Side-chain swaps in a minibinder against a YwqK family antitoxin

The target was a Bacteroidota toxin-antitoxin system YwqK family antitoxin, possibly a single domain of it: MKRALFLVSFLIIVSPSSWAQIKLLNNGIAEDLTYYENGNIMEKGYFKNGSKAGKWVEYYENQQRKSVKYYNENGEPIGKWTTWYENGQKWNSVSYENGKVEGAWTYWYKNGNKWHQLSYNNGQLQGDWAYWRKSGEKAGRGIYKVDTTKG

The starting design was an 83-residue minibinder: SEEEIEKFEEAIDSLTFLVLHVPNPNDIDPNAIEIDIFDENSEAAKEIKKFLEEILKKGKISKEEFIEELKKAREEFKKKMKQ

The two are predicted to dock like this:
Amino acid sequence: MKRALFLVSFLIIVSPSSWAQIKLLNNGIAEDLTYYENGNIMEKGYFKNGSKAGKWVEYYENQQRKSVKYYNENGEPIGKWTTWYENGQKWNSVSYENGKVEGAWTYWYKNGNKWHQLSYNNGQLQGDWAYWRKSGEKAGRGIYKVDTTKG
Amino acid sequence: SEEEIEKFEEAIDSLTFLVLHVPNPNDIDPNAIEIDIFDENSEAAKEIKKFLEEILKKGKISKEEFIEELKKAREEFKKKMKQ
Repeated sequence: MKRALFLVSFLIIVSPSSWAQIKLLNNGIAEDLTYYENGNIMEKGYFKNGSKAGKWVEYYENQQRKSVKYYNENGEPIGKWTTWYENGQKWNSVSYENGKVEGAWTYWYKNGNKWHQLSYNNGQLQGDWAYWRKSGEKAGRGIYKVDTTKG
Repeated sequence: SEEEIEKFEEAIDSLTFLVLHVPNPNDIDPNAIEIDIFDENSEAAKEIKKFLEEILKKGKISKEEFIEELKKAREEFKKKMKQ
């Protein structure tokens, strides 16, 4: 008895200037591809049992990356999520551990210099906040914490 | 001066960003905020500190109200520095 792999595709018009293709794979996996009018990929990712899974990539029309995000098989965020400006410089970056933000959430100016940084522990904003000037020098900082005495 | 206006606007933009990301802006501690850390005589830094102390003193400000007050402070400072 042969095991069969089924590949089924659905074409979907997402907007006047874009269209999508959903490829059904085996084992509850579906591939999502969205395209610009010029045929370049706009978005690529996978679903597992109806939830986002694996690596998801968005692109600008000039084919530079717009975002890279990762999901576990339950659709929860994992790994390092990065978003870029159209000029290829990073816009923001954050890491997820066990579905929760952990460590620094960093933002940059279009020139590649840091703009803001927030600190997280176990999904909660915790203390450190900083900002920089476009010239690259640190201009300020602060501490944010939840005051549990206020209820 | 134009430098002080730019410093104030950078700080306002950064505080707006912080307010949008925090669960409760009333938990921001104005005494733990340092603006323009290389120039303690900065007019921008003094005005930002004064603004934070005044707005958080009353408590229970919403994010929307906080952001609106930041917009007002931005325009007031620009007007002050151009005279």

The site was a strand surface rich in aromatic and aliphatic residues, including the target's Y107, H116, L118, L125, W129, Y131 and Y144, with R133 in an adjoining loop. The binder laid its first helix across this surface and paired its first strand with the target's backbone at A139 and R141. All structures and binding effects described here were computed, and however plausible, none was measured. Each round altered the binder's parent sequence, meaning the best design up to that point.

In round 1, E10H was predicted to be neutral. The binder's E10, in the first helix, had formed a salt bridge with the target's R133. Histidine gave this up but stayed against R133, touched Y131 and hydrogen-bonded to the backbone of W132, which may have compensated. The parent sequence was retained.

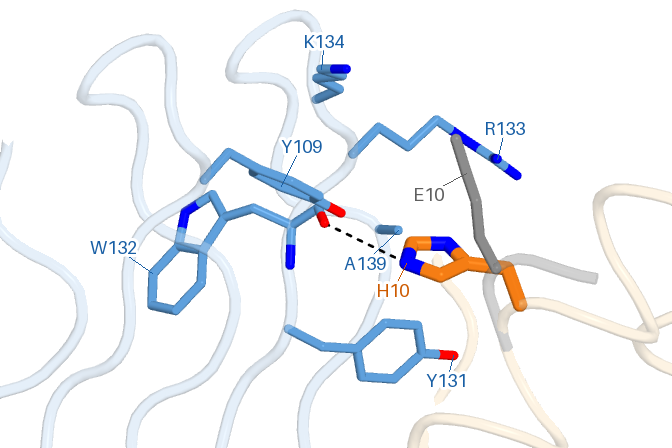
E10H near the target's Y131, W132 and R133, with the old side chain gray, the new one orange and target residues blue. In every panel, a dashed line is a polar contact in that particular model; a bond that most other predictions lack is treated as absent in the text.

Round 2 tried A11L+I28A, and computed binding went down. The binder's helical A11 had only grazed the target's Y131, while I28, in a loop, had rested on Y144. The variant could not be placed reliably, so crowding at position 11 and lost packing at position 28 both remained possible causes.

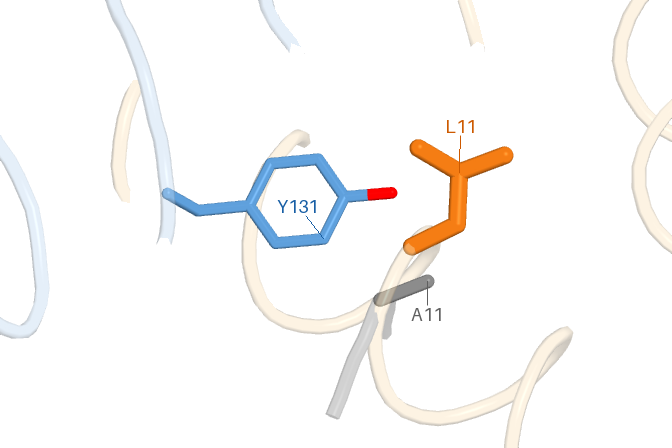
A11L beside the target's Y131.

L18K, in round 3, was predicted to weaken binding. The binder's L18 had packed from the helix onto the target's W129. No dependable pose emerged with lysine, but the cost of placing a charge on a hydrophobic patch was a likely explanation.

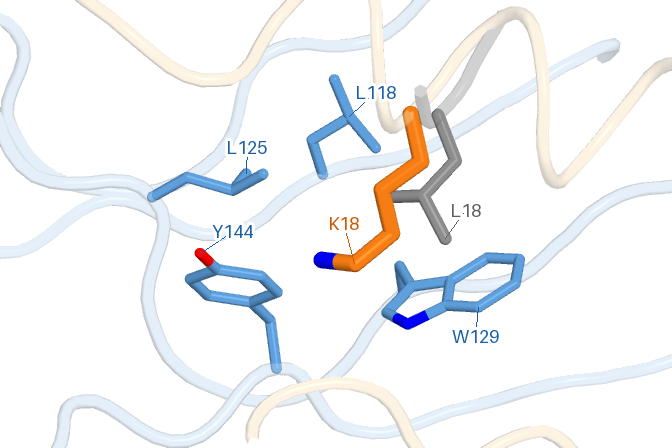
L18K among the target's L118, L125, W129 and Y144.

Round 4 introduced I33N, a predicted loss. The binder's strand residue I33 had also leaned on the target's W129, and the variant's position was again uncertain. Asparagine is polar and less suited to strands than isoleucine, and either property could have mattered.

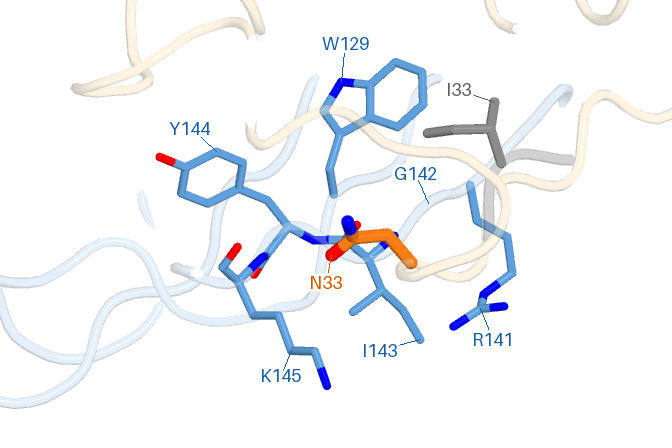
I33N near the target's W129 and R141 to K145, with the variant laid onto the earlier design's pose.

In round 5, P25Q brought a large predicted gain and became the parent sequence. Neither proline nor glutamine at this binder loop position touched the target consistently, so direct contacts did not explain the result. The pose did change, however: the binder's A32 now paired with the backbone of the target's K145, and I33 lay on Y144 instead of W129. Removing proline's backbone constraint may have let the loop and the following strand settle differently.

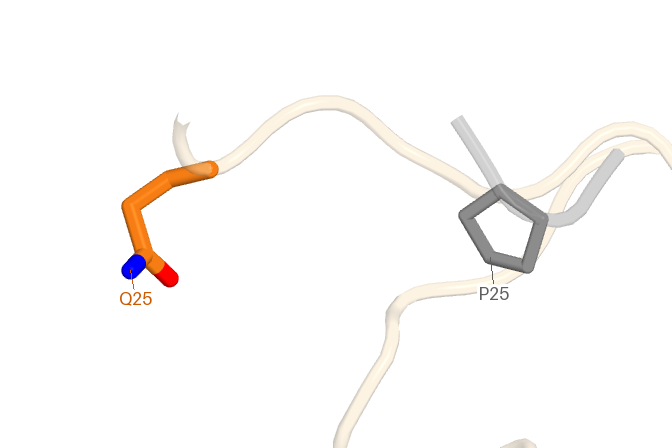
P25Q, with the old binder laid onto the new pose and no target residue close enough to be drawn.

Round 6 combined A32I+I33L and was predicted to be deleterious. The binder's I32, just before the strand, kept its backbone bond to the target's K145 and added packing against that residue, while L33 reached W129 as well as Y144. The binder's F38 also gained a backbone bond to A139. These added contacts did not account for the loss, and this round could not separate the swaps.

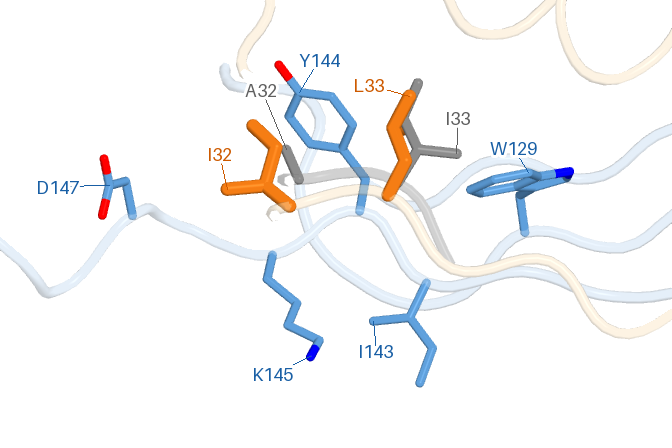
A32I+I33L near the target's W129, I143, Y144, K145 and D147.

Computed binding fell with A11E in round 7. Where the binder's alanine had scarcely reached the target's Y131, glutamate packed and hydrogen-bonded against it. However, the binder's E10 lost its packing on R133, and its D29 came near the target's like-charged D147. These changes may have outweighed the new bonds, including one from the binder's S14 to H116.

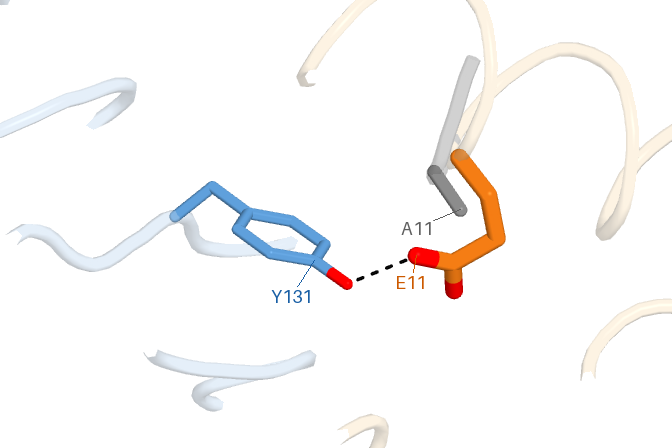
A11E beside the target's Y131.

In round 8, F38A was predicted to strengthen binding. The phenylalanine, in the loop after the binder's strand, had lain across the target's K138, G140 and R141. Alanine instead sat against A139 and formed a backbone hydrogen bond with it, while the binder's D36 gained a salt bridge to R141 and its S14 a hydrogen bond to H116. Removing the ring probably let the two backbones meet more comfortably. The swap joined P25Q in the parent sequence.

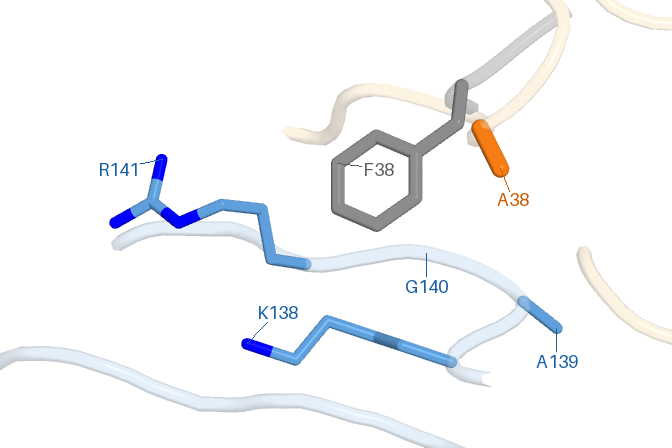
F38A beside the target's K138, A139, G140 and R141.

Round 9 tested H21W+I37T, and computed binding dropped sharply. The binder's helical H21 had hydrogen-bonded to the target's Y107 and, through backbone, to Y120. Tryptophan packed on W105 and L118 but made neither bond, and the binder's S14 and E34 lost contacts with H116 and I143, respectively. Strand position 37 remained marginal to the interface with either residue. The histidine swap was thus the likelier cause, although it was not tested alone.

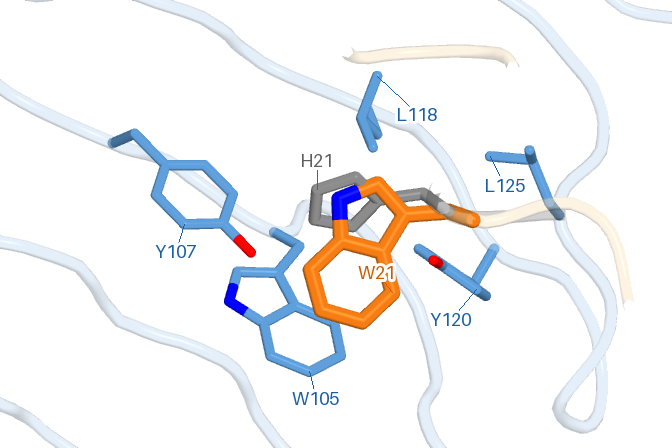
H21W among the target's W105, Y107, L118, Y120 and L125.

A32I alone, in round 10, produced a large predicted loss. Isoleucine preserved alanine's contacts with the target's Y144 and K145 and extended to D147, but the binder's E34 came off I143 and its S14 lost the bond to H116. A branched side chain may have fitted poorly at this end of the paired strands.

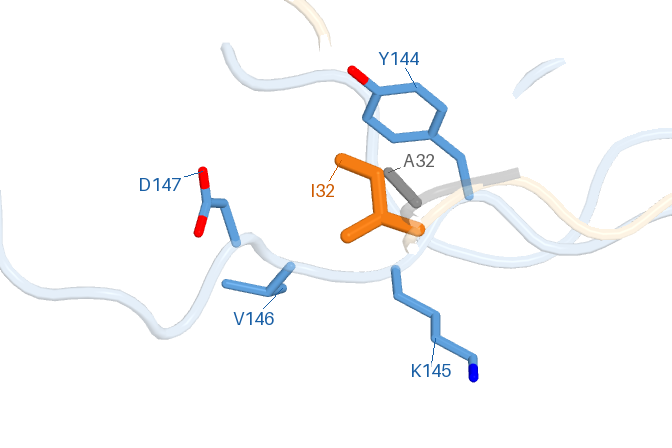
A32I beside the target's Y144, K145, V146 and D147.

In round 11, E10I was predicted to weaken binding greatly. Isoleucine touched the target's Y131 and R133, as histidine had in round 1, but offered no polar bond in place of the salt bridge. Together, the two rounds suggested that this binder position needed a polar interaction, though not necessarily a negative charge.

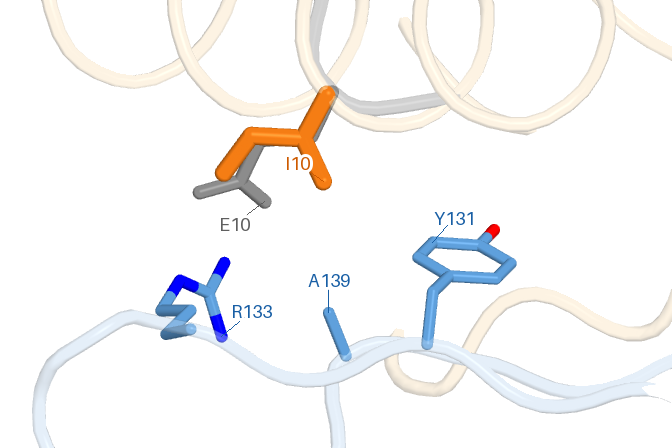
E10I near the target's Y131, R133 and A139.

Round 12 paired E10D+S14Y, which was predicted to be strongly deleterious. The binder's E10 had bridged to the target's R133, and S14 had fitted against W129 and Y131 while bonding to H116. The variant had no trustworthy pose. Aspartate may have been too short to reach its partner, or tyrosine too large for the space beneath the helix.

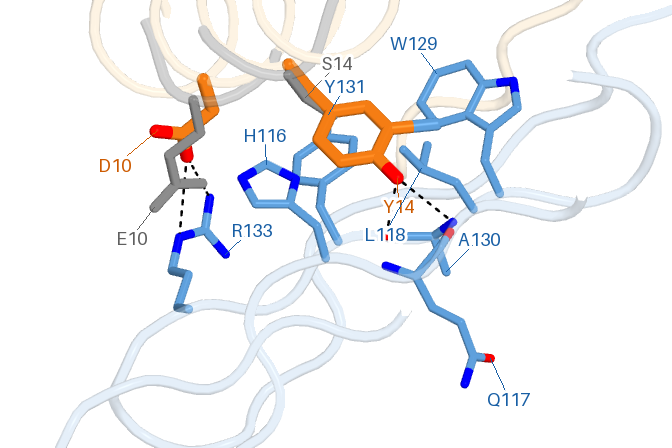
E10D+S14Y near the target's H116, L118, W129, Y131 and R133.

With I37L in round 13, computed binding was essentially unchanged, and the parent sequence stood. Both side chains at this binder strand position only brushed the target's Y131, A139 and G140. The bond from the binder's S14 to H116 disappeared, suggesting that it contributed little.

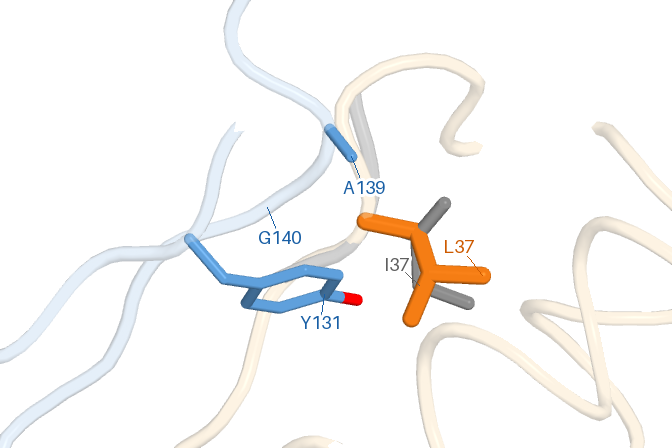
I37L near the target's Y131, A139 and G140.

Round 14 made the helix swaps S14A+F17L, which were predicted to be beneficial and were carried forward. Alanine kept the contact with the target's Y131 but gave up H116 and W129, while leucine kept Y107 and H116 but released W115 and L118. Nearby, the binder's E10 gained packing on Y131, and its H21 exchanged a backbone bond to Y120 for a side-chain one. Smaller, helix-favoring residues may have seated the helix better, even though the binder's K7 approached the like-charged R133. Neither swap could be credited alone.

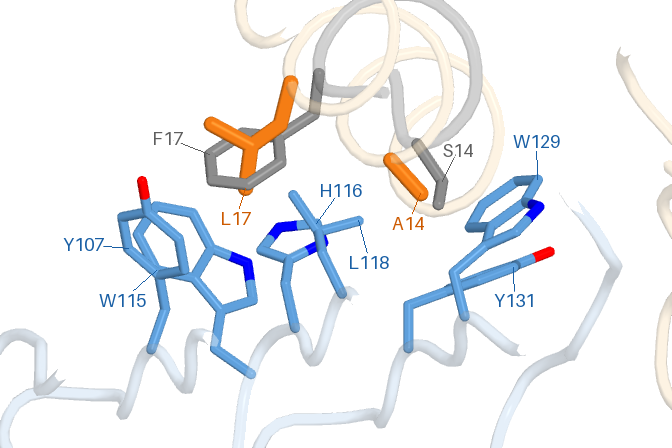
S14A+F17L near the target's Y107, W115, H116, L118, W129 and Y131.

In round 15, V22L+A32I gave a predicted loss. Leucine, in the loop after the binder's helix, packed on the target's Y144 as valine had, and I32 again extended to D147. The binder's D27 gained a salt bridge with K150, but its H21 lost contact with L125. Given round 10, the isoleucine could have been enough to explain the decline.

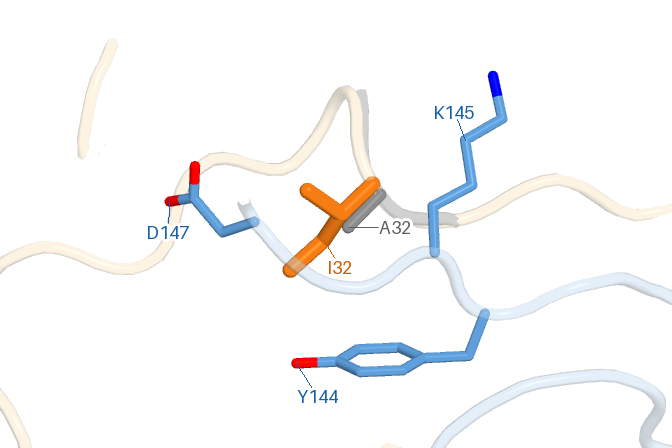
A32I beside the target's Y144, K145 and D147.

Round 16 applied A32I by itself to the same parent sequence, and computed binding again went down. The backbone bond to the target's K145 survived, and packing on K145 and D147 was added with no losses elsewhere. The contacts therefore offered no explanation, but every variant carrying this swap had fared worse than its parent.

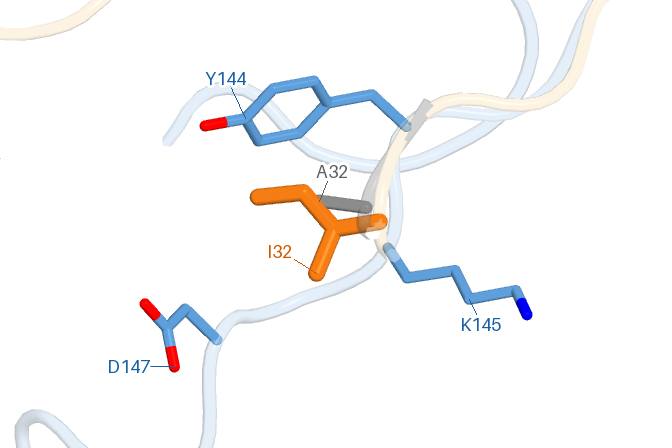
A32I next to the target's Y144, K145 and D147.

V22R, in round 17, was predicted to be deleterious. Arginine replaced valine's packing on the target's Y144 with a hydrogen bond, and the binder's H21 lost contact with L125. The same contact had vanished in round 15, suggesting that side chains longer than valine disturbed the end of the helix.

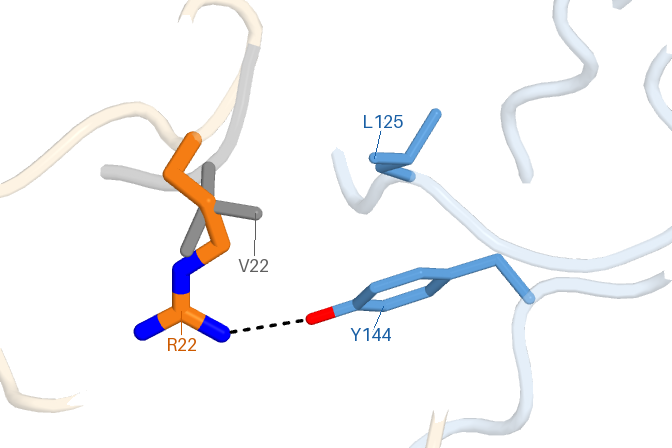
V22R near the target's L125 and Y144.

The best design overall came from round 14, carried S14A+F17L+P25Q+F38A, and was predicted to bind far better than the start, with a confidently modelled interface: SEEEIEKFEEAIDALTLLVLHVPNQNDIDPNAIEIDIADENSEAAKEIKKFLEEILKKGKISKEEFIEELKKAREEFKKKMKQ

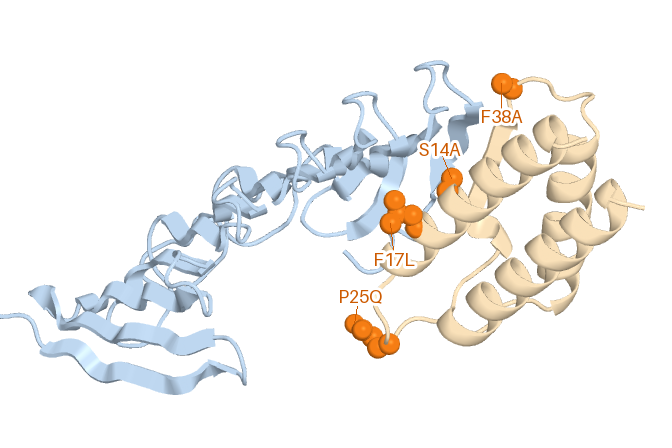
The final complex, with the target pale blue, the binder pale orange and side chains that differ from the start shown as orange spheres.

The predictions favored a binder that covered the target's aromatic surface with a helix and paired a strand along its edge. In the helix, they favored a polar partner for the target's R133 at position 10, alanine at 11 facing Y131, and the combination of A14 and L17 against Y131, Y107 and H116. Hydrophobic L15 and L18 covered W129, and H21 hydrogen-bonded to Y107 and Y120. Compact, nonpolar V22 and I33 suited the target's Y144, and glutamine was preferred to proline at loop position 25.

Along the edge, the binder's A32, E34, D36 and A38 formed backbone bonds with the target's K145, I143, R141 and A139, respectively, and alanine was the preferred side chain at both ends. The predictions disfavored bulk at binder positions 32 and 38, charge at 11, 18 and 22, asparagine at 33 and a purely hydrophobic residue at 10. Large aromatics at 14 and 21 were also suspect, although each was tried only alongside another swap.